# Side-chain replacements in a nanobody against a Pseudomonas CdiI immunity protein

The starting design is a 125-residue nanobody (VHH) that sets its CDR1 and CDR3 loops against a helical surface of the target, a CdiI immunity protein domain-containing protein from Pseudomonas.

Target sequence: MKKIYEIVDIKNLLFVFDIENTHDMERERLIAEKNVNDPQQLTELFDTLLKPEFYEYTDTEQESLIGTVHHFLMTNDSFDLVFNRMTTYFGQEVADRPYFMGVLLRCLTKYRNEKKDFGQ

Starting nanobody: DVQLVESGGGLVQPGGSLRLSCAASGFFDLAPTKGWFRQAPGKEREFIGAINSEDGSTYYAISERGRFTISRDNSKNTLYLQMNSLRPEDTAVYYCAATFDDLDSGFSASDFDYWGQGTLVTVSS

The predicted pose of the binder on its target:
């Protein structure tokens, strides 16, 4: 069965950073303080805020999300359908979208491997 | 465009040495596992060795142990393959490859998604 990749699934995953996701002031401050154009600081944001959300997805959905990010990176997508449709608490604009997505891909792959190691 | 670019290939005499380089640009420098493969005429791609970009751990095919060394520069965006005691059977196209999988064993060509175009090494009298 052929897999169909939906770029909107990336936007939905990143909803944790969207200004419409009103959680608490400390979370919003944390997002605003990090430089999302620095791969180490972006990794820290993903580890803290995205990783728990990712673990709420099923095994199949996690695999699909990783495959989706990979697919659109490999086909040189602009990611306009992700970034133009959200307004975030980020303190900066994302300067290099493929690089941002590369950090995301590295993080999601790491989280999935860690989950398998602990038996989930 | 982002890419992996090999360089340093050429003609060398048996017993000689060569140092190959692989430059990663764009998001490819984020890949946690990078490695070297080679393909001799009429053969499948053969694993040489790999490096984990975070901790620097290296992994080598058993057949290449002791002659080849993988290293990287301080920026971590250039990967090297030092090849010593070269033999005619080392003649091949050498490829740099990368994957976002955090591999530590069982390295095959199918585990790597990103490939350079290759650099030719010829070992001949």

Numbering is sequential along each chain and follows no antibody scheme. In CDR1, F27 rests against target L73, P98 and Y99, D29 hydrogen-bonds to target Y99, and L30 lies over target Y99, G102 and V103. In CDR3, F100 meets target L105 and R106, while D113 and Y114 both hydrogen-bond to target H70, with Y114 also reaching target M74.

All structures and binding outcomes here are computational predictions, and none has been measured. Each variant is built on and compared with the baseline, the best design up to that point.

## 1. D104->T

Binder D104, in CDR3, has no steady contact with the target. Its replacement by threonine leaves the score about level, and the baseline stands. Threonine finds no lasting partner either, which probably explains why removing the charge matters little.

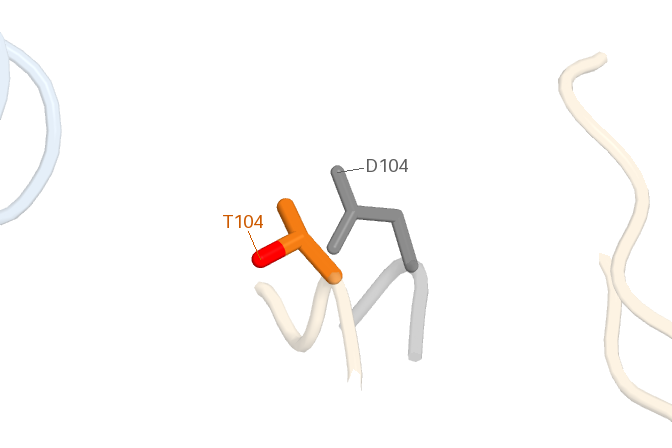
D104->T, with no target residue near enough to draw; close-ups show the old side chain in gray, the new one in orange and target residues in blue. In every panel, a dashed line is a polar contact in that particular model; the discussion ignores those that don't recur across predictions.

## 2. F27->W

Tryptophan replaces the CDR1 phenylalanine that sits against target L73, P98 and Y99. The variant is predicted to bind better and becomes the baseline. W27 keeps those contacts and adds target M74, while binder Y114 gains packing against target H70. The larger indole ring likely covers this mostly nonpolar patch more fully.

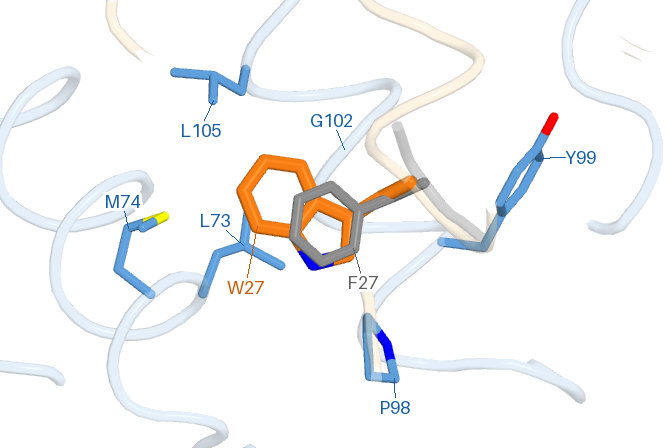
F27->W among target L73, M74, P98 and Y99.

## 3. E54->D

This replacement shortens an acidic CDR2 side chain that only grazes target R106 and K110. Predicted binding is essentially unchanged, so E54 stays. D54 forms a salt bridge with target R106, but the cost of removing water from the two charges may offset their attraction.

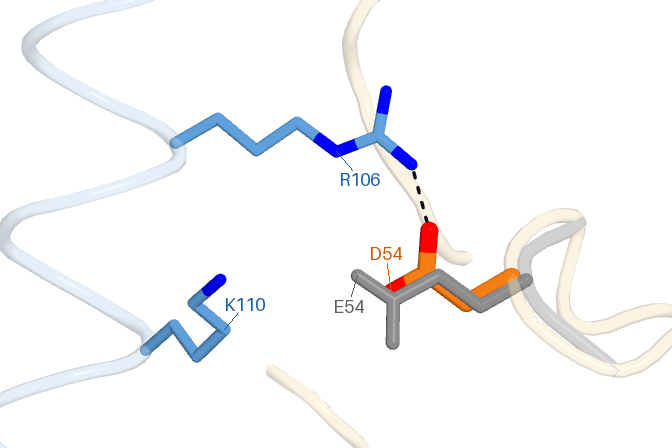
E54->D beside target R106 and K110.

## 4. D29->L

In the current baseline, CDR1 residue D29 makes only light contact with target Y99. With leucine in its place, the variant scores below the baseline and is dropped. L29 has no consistent target contact. Aspartate may offer a polar partner to the tyrosine, or support the loop's shape, in a way that leucine cannot.

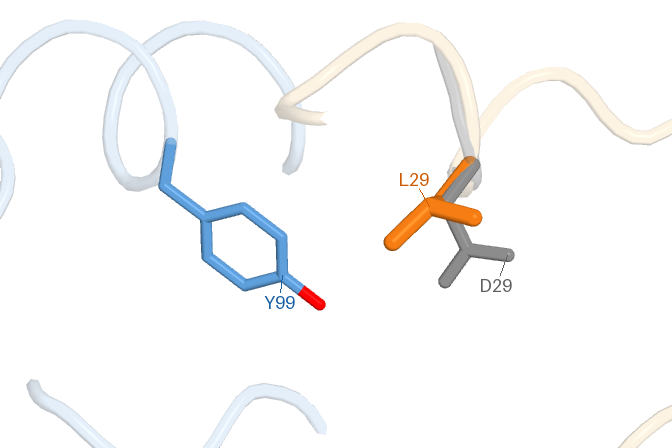
D29->L next to target Y99.

## 5. D29->F and F100->P

Phenylalanine replaces binder D29, at the edge of target Y99, and proline replaces binder F100, which lies against target L105 and R106. The pair is predicted to destabilize the complex greatly and is not kept. No reliable binding arrangement emerges, so new contacts cannot be assigned, and this variant alone cannot apportion the loss.

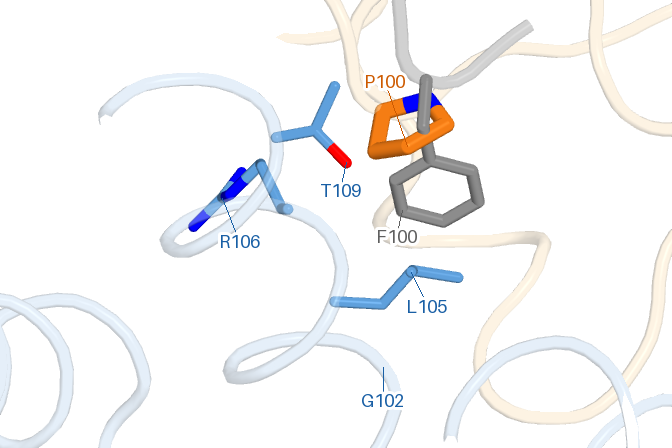
F100->P, one of the paired replacements, with target G102, L105, R106 and T109.

## 6. F100->P

Here proline is introduced alone, removing the CDR3 ring that meets target L105 and R106. This variant is also far inferior by the score, and the baseline is retained. The nanobody again cannot be placed with confidence, so F100->P suffices for a large loss without D29->F. Proline both gives up aromatic surface and restricts the backbone, and either effect could be responsible.

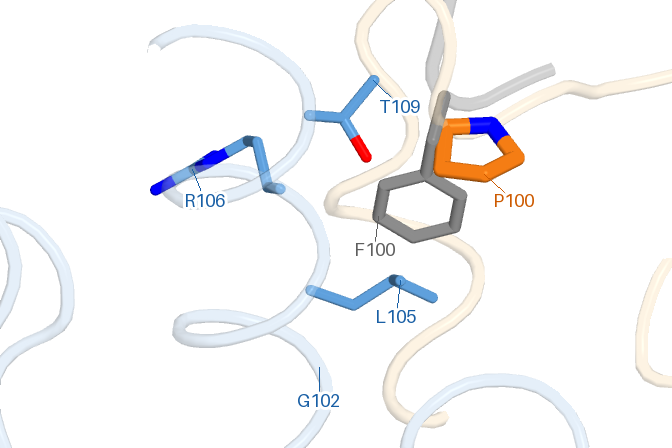
F100->P near target L105 and R106.

## 7. G26->V and W27->I

Two CDR1 neighbors change: G26, which brushes target Y99, and W27, which covers target L73, M74, P98 and Y99. The result is a much poorer predicted binder and is set aside. Its position on the target is uncertain. Valine may restrict a turn that glycine allows, and isoleucine lacks the broad face of tryptophan, but their effects are not separated.

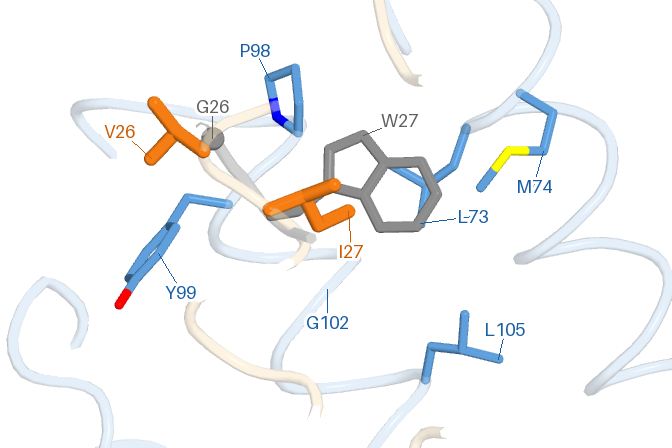
G26->V and W27->I with target L73, M74, P98 and Y99.

## 8. L30->Y

Tyrosine takes the place of CDR1 residue L30, which contacts target Y99, G102 and V103. The variant scores far below the baseline, so leucine remains. No dependable complex is modelled. Because target G102 has no side chain, binder position 30 probably lies close to the helix backbone, where a long, rigid ring may not fit.

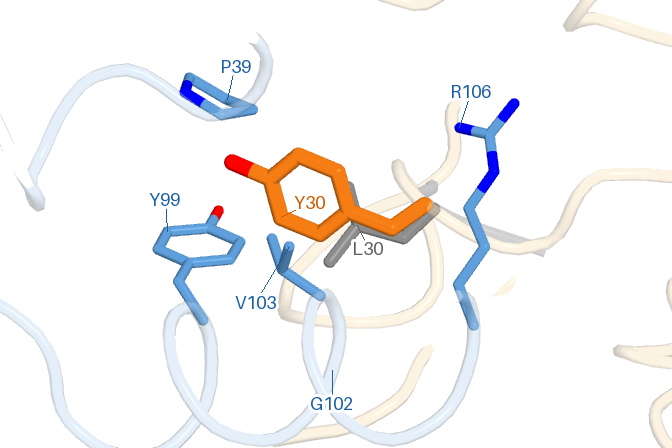
L30->Y facing target P39, Y99, G102, V103 and R106.

## 9. W27->Y and F100->V

Both replacements shrink an aromatic binder residue: W27, on target L73, M74, P98 and Y99, and F100, on target L105 and R106. This combination is predicted to bind far worse and is discarded. The prediction settles on no trustworthy orientation. Reducing nonpolar surface in both loops may leave too little to anchor the nanobody, though each replacement's share is unknown.

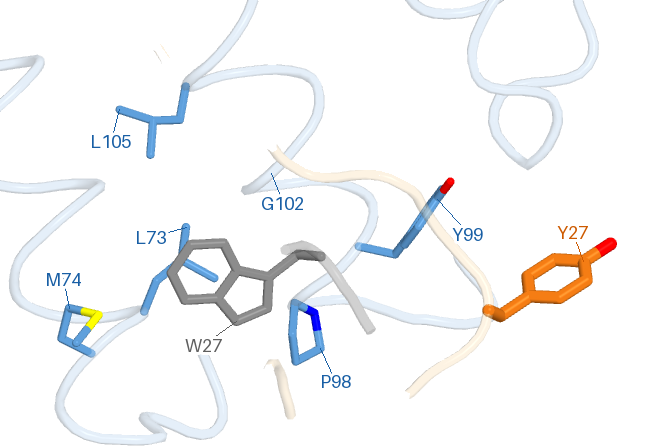
W27->Y, with the variant laid onto the baseline's pose, near target L73, M74, P98 and Y99.

## 10. F100->V and Y114->K

Valine again replaces binder F100 opposite target L105 and R106. Lysine replaces CDR3 residue Y114, which hydrogen-bonds to target H70 and lies against both H70 and M74. The variant is inferior by the score, and the baseline holds.

V100 keeps target L105 but loses R106, and K114 has no stable partner. CDR1 picks up contacts, with W27 meeting target G102, F28 meeting target M74 and D29 meeting target Y99, but these apparently do not make up for the lost rings. The milder loss than in variant 9 suggests, without proving, that W27->Y contributes there.

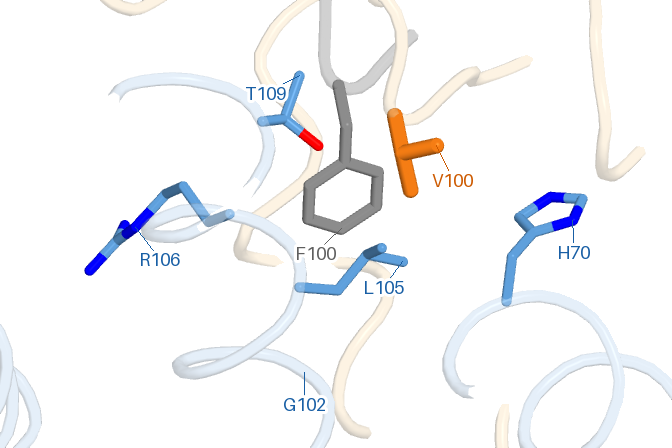
F100->V with target H70, G102, L105, R106 and T109.

## 11. D102->I

Binder D102, in CDR3, only just reaches target N113. Replacing it with isoleucine is predicted to stabilize the complex, and I102 joins W27 in the baseline. The new side chain packs against target N113. A branched nonpolar group probably settles onto this edge of the site more readily than a strongly hydrated carboxylate.

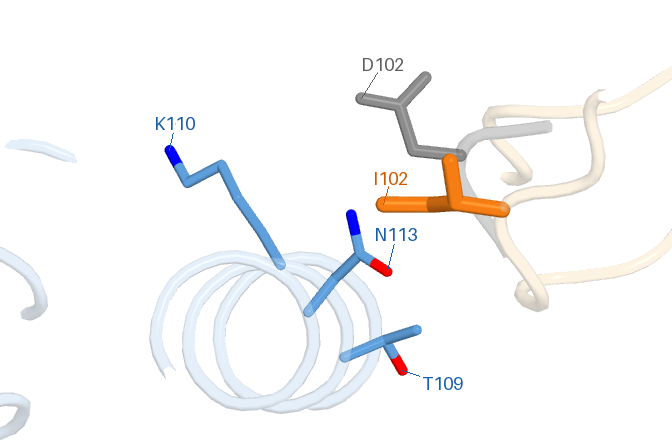
D102->I alongside target T109, K110 and N113.

## 12. G26->W and F100->S

Binder G26, in marginal contact with target Y99, becomes tryptophan, while binder F100, against target L105 and R106, becomes serine. The variant falls far below the baseline in score and is not carried forward. It yields no credible docked structure. The loss fits the other variants lacking F100, although a bulky residue at position 26 could also distort CDR1.

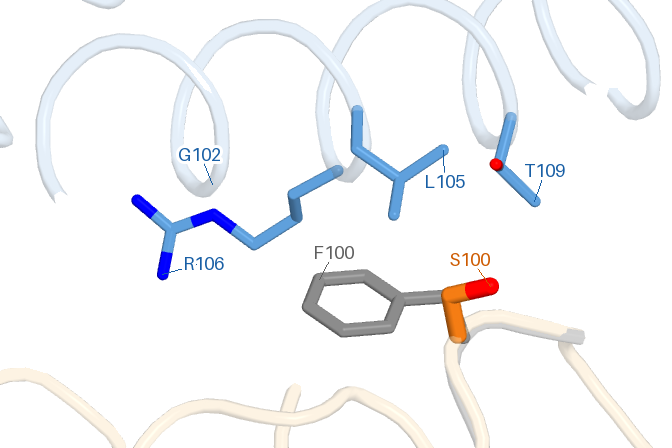
F100->S, with the variant laid onto the baseline's pose, near target L105 and R106.

## 13. F28->L and L30->Q

In CDR1, leucine replaces F28, which skims target M74, and glutamine replaces L30, which lies over target Y99, G102 and V103. The variant is a better predicted binder, and both replacements enter the baseline.

Q30 preserves the leucine's contacts, adds packing against target R106, and hydrogen-bonds to target Y99 and R106. L28 makes no steady contact, and binder W27 loses target M74. Glutamine is slim and flexible, so it plausibly fits where tyrosine does not while offering an amide to polar neighbors. The contacts point toward Q30, but the gain can be credited only to the pair.

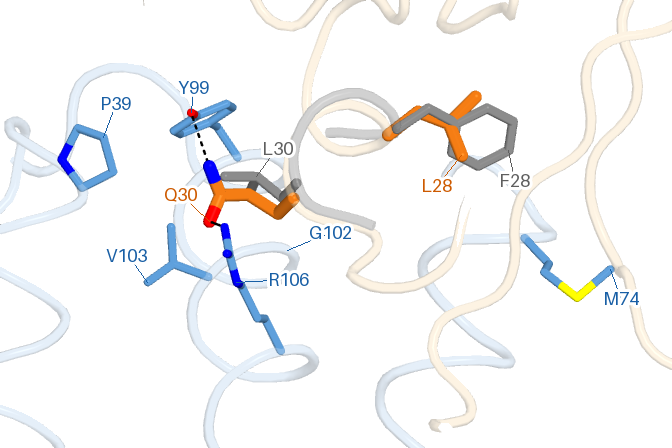
F28->L and L30->Q with target M74, Y99, G102, V103 and R106.

## 14. Y114->W

Tryptophan replaces binder Y114, which hydrogen-bonds to target H70 and leans on target M74. The two designs score about the same, and tyrosine is retained. W114 packs against both target residues without the hydrogen bond, while binder D113 gains a hydrogen bond to target H70 and binder F100 reaches target G102. These exchanges appear to balance, suggesting that either ring can serve here.

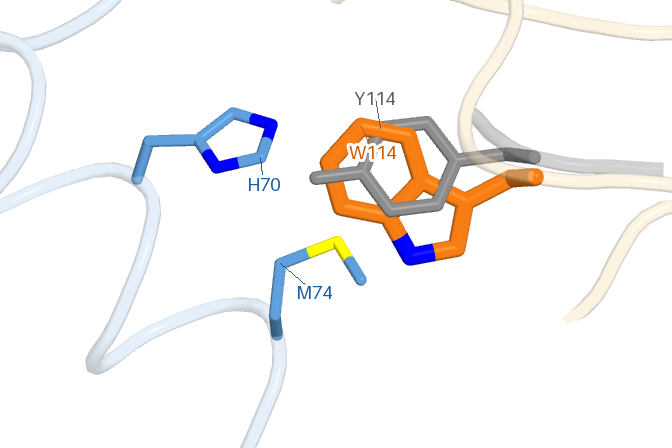
Y114->W beside target H70 and M74.

## 15. I102->D

Binder I102, which rests on target N113, reverts to aspartate. The reversion is predicted to bind worse, so isoleucine stays. D102 makes only glancing contact with target T109 and N113. This mirrors variant 11 and supports the inference that nonpolar packing here helps with either version of CDR1.

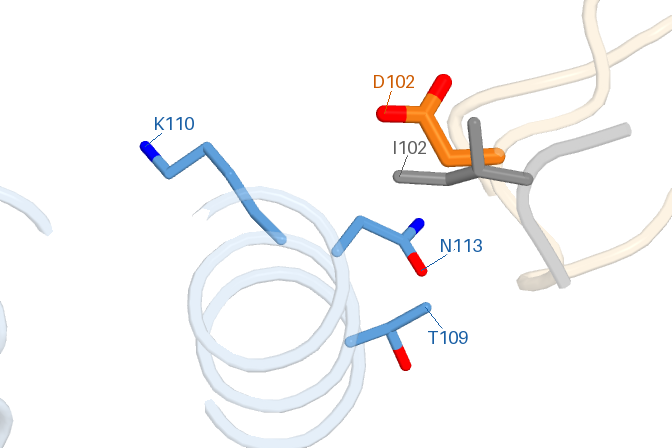
I102->D near target T109, K110 and N113.

## 16. F100->K

Lysine replaces the binder's F100 ring against target L105 and R106. The change is predicted to destabilize the complex severely and is rejected. No binding geometry can be assigned with confidence. A positive charge near target R106 is likely unfavorable, but variants with uncharged residues here also lose ground, so the missing ring is the more general explanation.

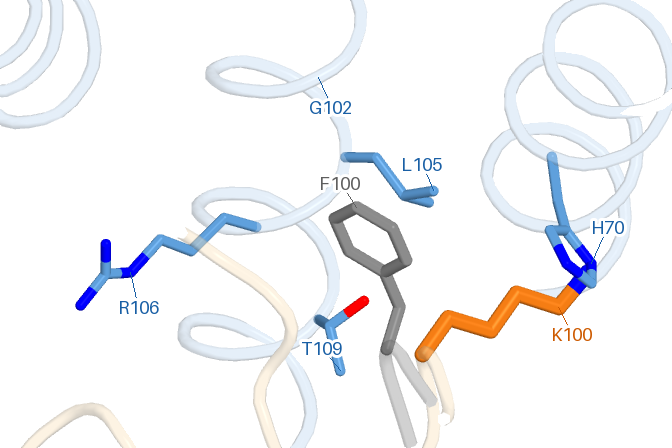
F100->K, with the variant laid onto the baseline's pose, among target H70, L105, R106 and T109.

## 17. D29->W and Q30->L

Tryptophan replaces binder D29, which now packs against and hydrogen-bonds to target Y99. Leucine returns in place of binder Q30, which touches target Y99, G102, V103 and R106 and hydrogen-bonds to Y99 and R106. The variant is a poorer predicted binder, and the baseline is unchanged.

W29 finds no lasting contact, and L30 meets target Y99, G102 and V103 without hydrogen bonds. Binder W27 also loses target Y99, and binder E54 loses the salt bridge to target R106 that it has in the baseline. The loss of these polar links is a likely cause, though neither replacement is isolated.

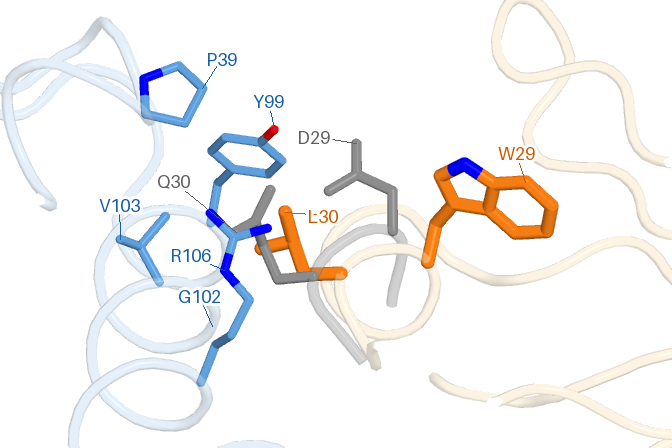
D29->W and Q30->L with target Y99, G102, V103 and R106.

## The resulting design and what the target favors

The best design overall is variant 13, which carries F27->W, F28->L, L30->Q and D102->I. It scores far above the starting design, and its predicted interface is moderately confident.

Final sequence: DVQLVESGGGLVQPGGSLRLSCAASGWLDQAPTKGWFRQAPGKEREFIGAINSEDGSTYYAISERGRFTISRDNSKNTLYLQMNSLRPEDTAVYYCAATFDILDSGFSASDFDYWGQGTLVTVSS

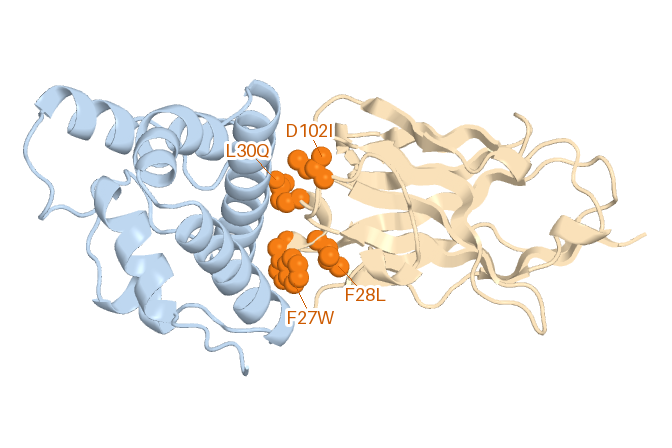
The whole final complex, with the target in pale blue, the binder in pale orange and the side chains that differ from the start as orange spheres.

The predictions favor an aromatic anchor in each of the two main loops. At binder position 27, tryptophan outperforms phenylalanine on target L73, P98 and Y99. At position 100, phenylalanine covers target L105 and R106, and every variant without it scores lower. Another ring at position 114, tyrosine or tryptophan, suits target H70 and M74, with binder D113 also against H70. At position 102, isoleucine is preferred to aspartate beside target N113.

Around target Y99 and R106, the predictions favor polar side chains: aspartate at binder position 29, glutamine at 30 (tested together with leucine at 28), and either acidic residue at 54. Position 104 makes no steady contact and accepts aspartate or threonine. The clearest choices to avoid are proline or lysine at 100, tyrosine at 30 and leucine at 29. Larger residues at 26, isoleucine or tyrosine at 27, aromatics at 29, valine or serine at 100 and lysine at 114 also appear only in poorer predicted binders, although that evidence comes from paired replacements.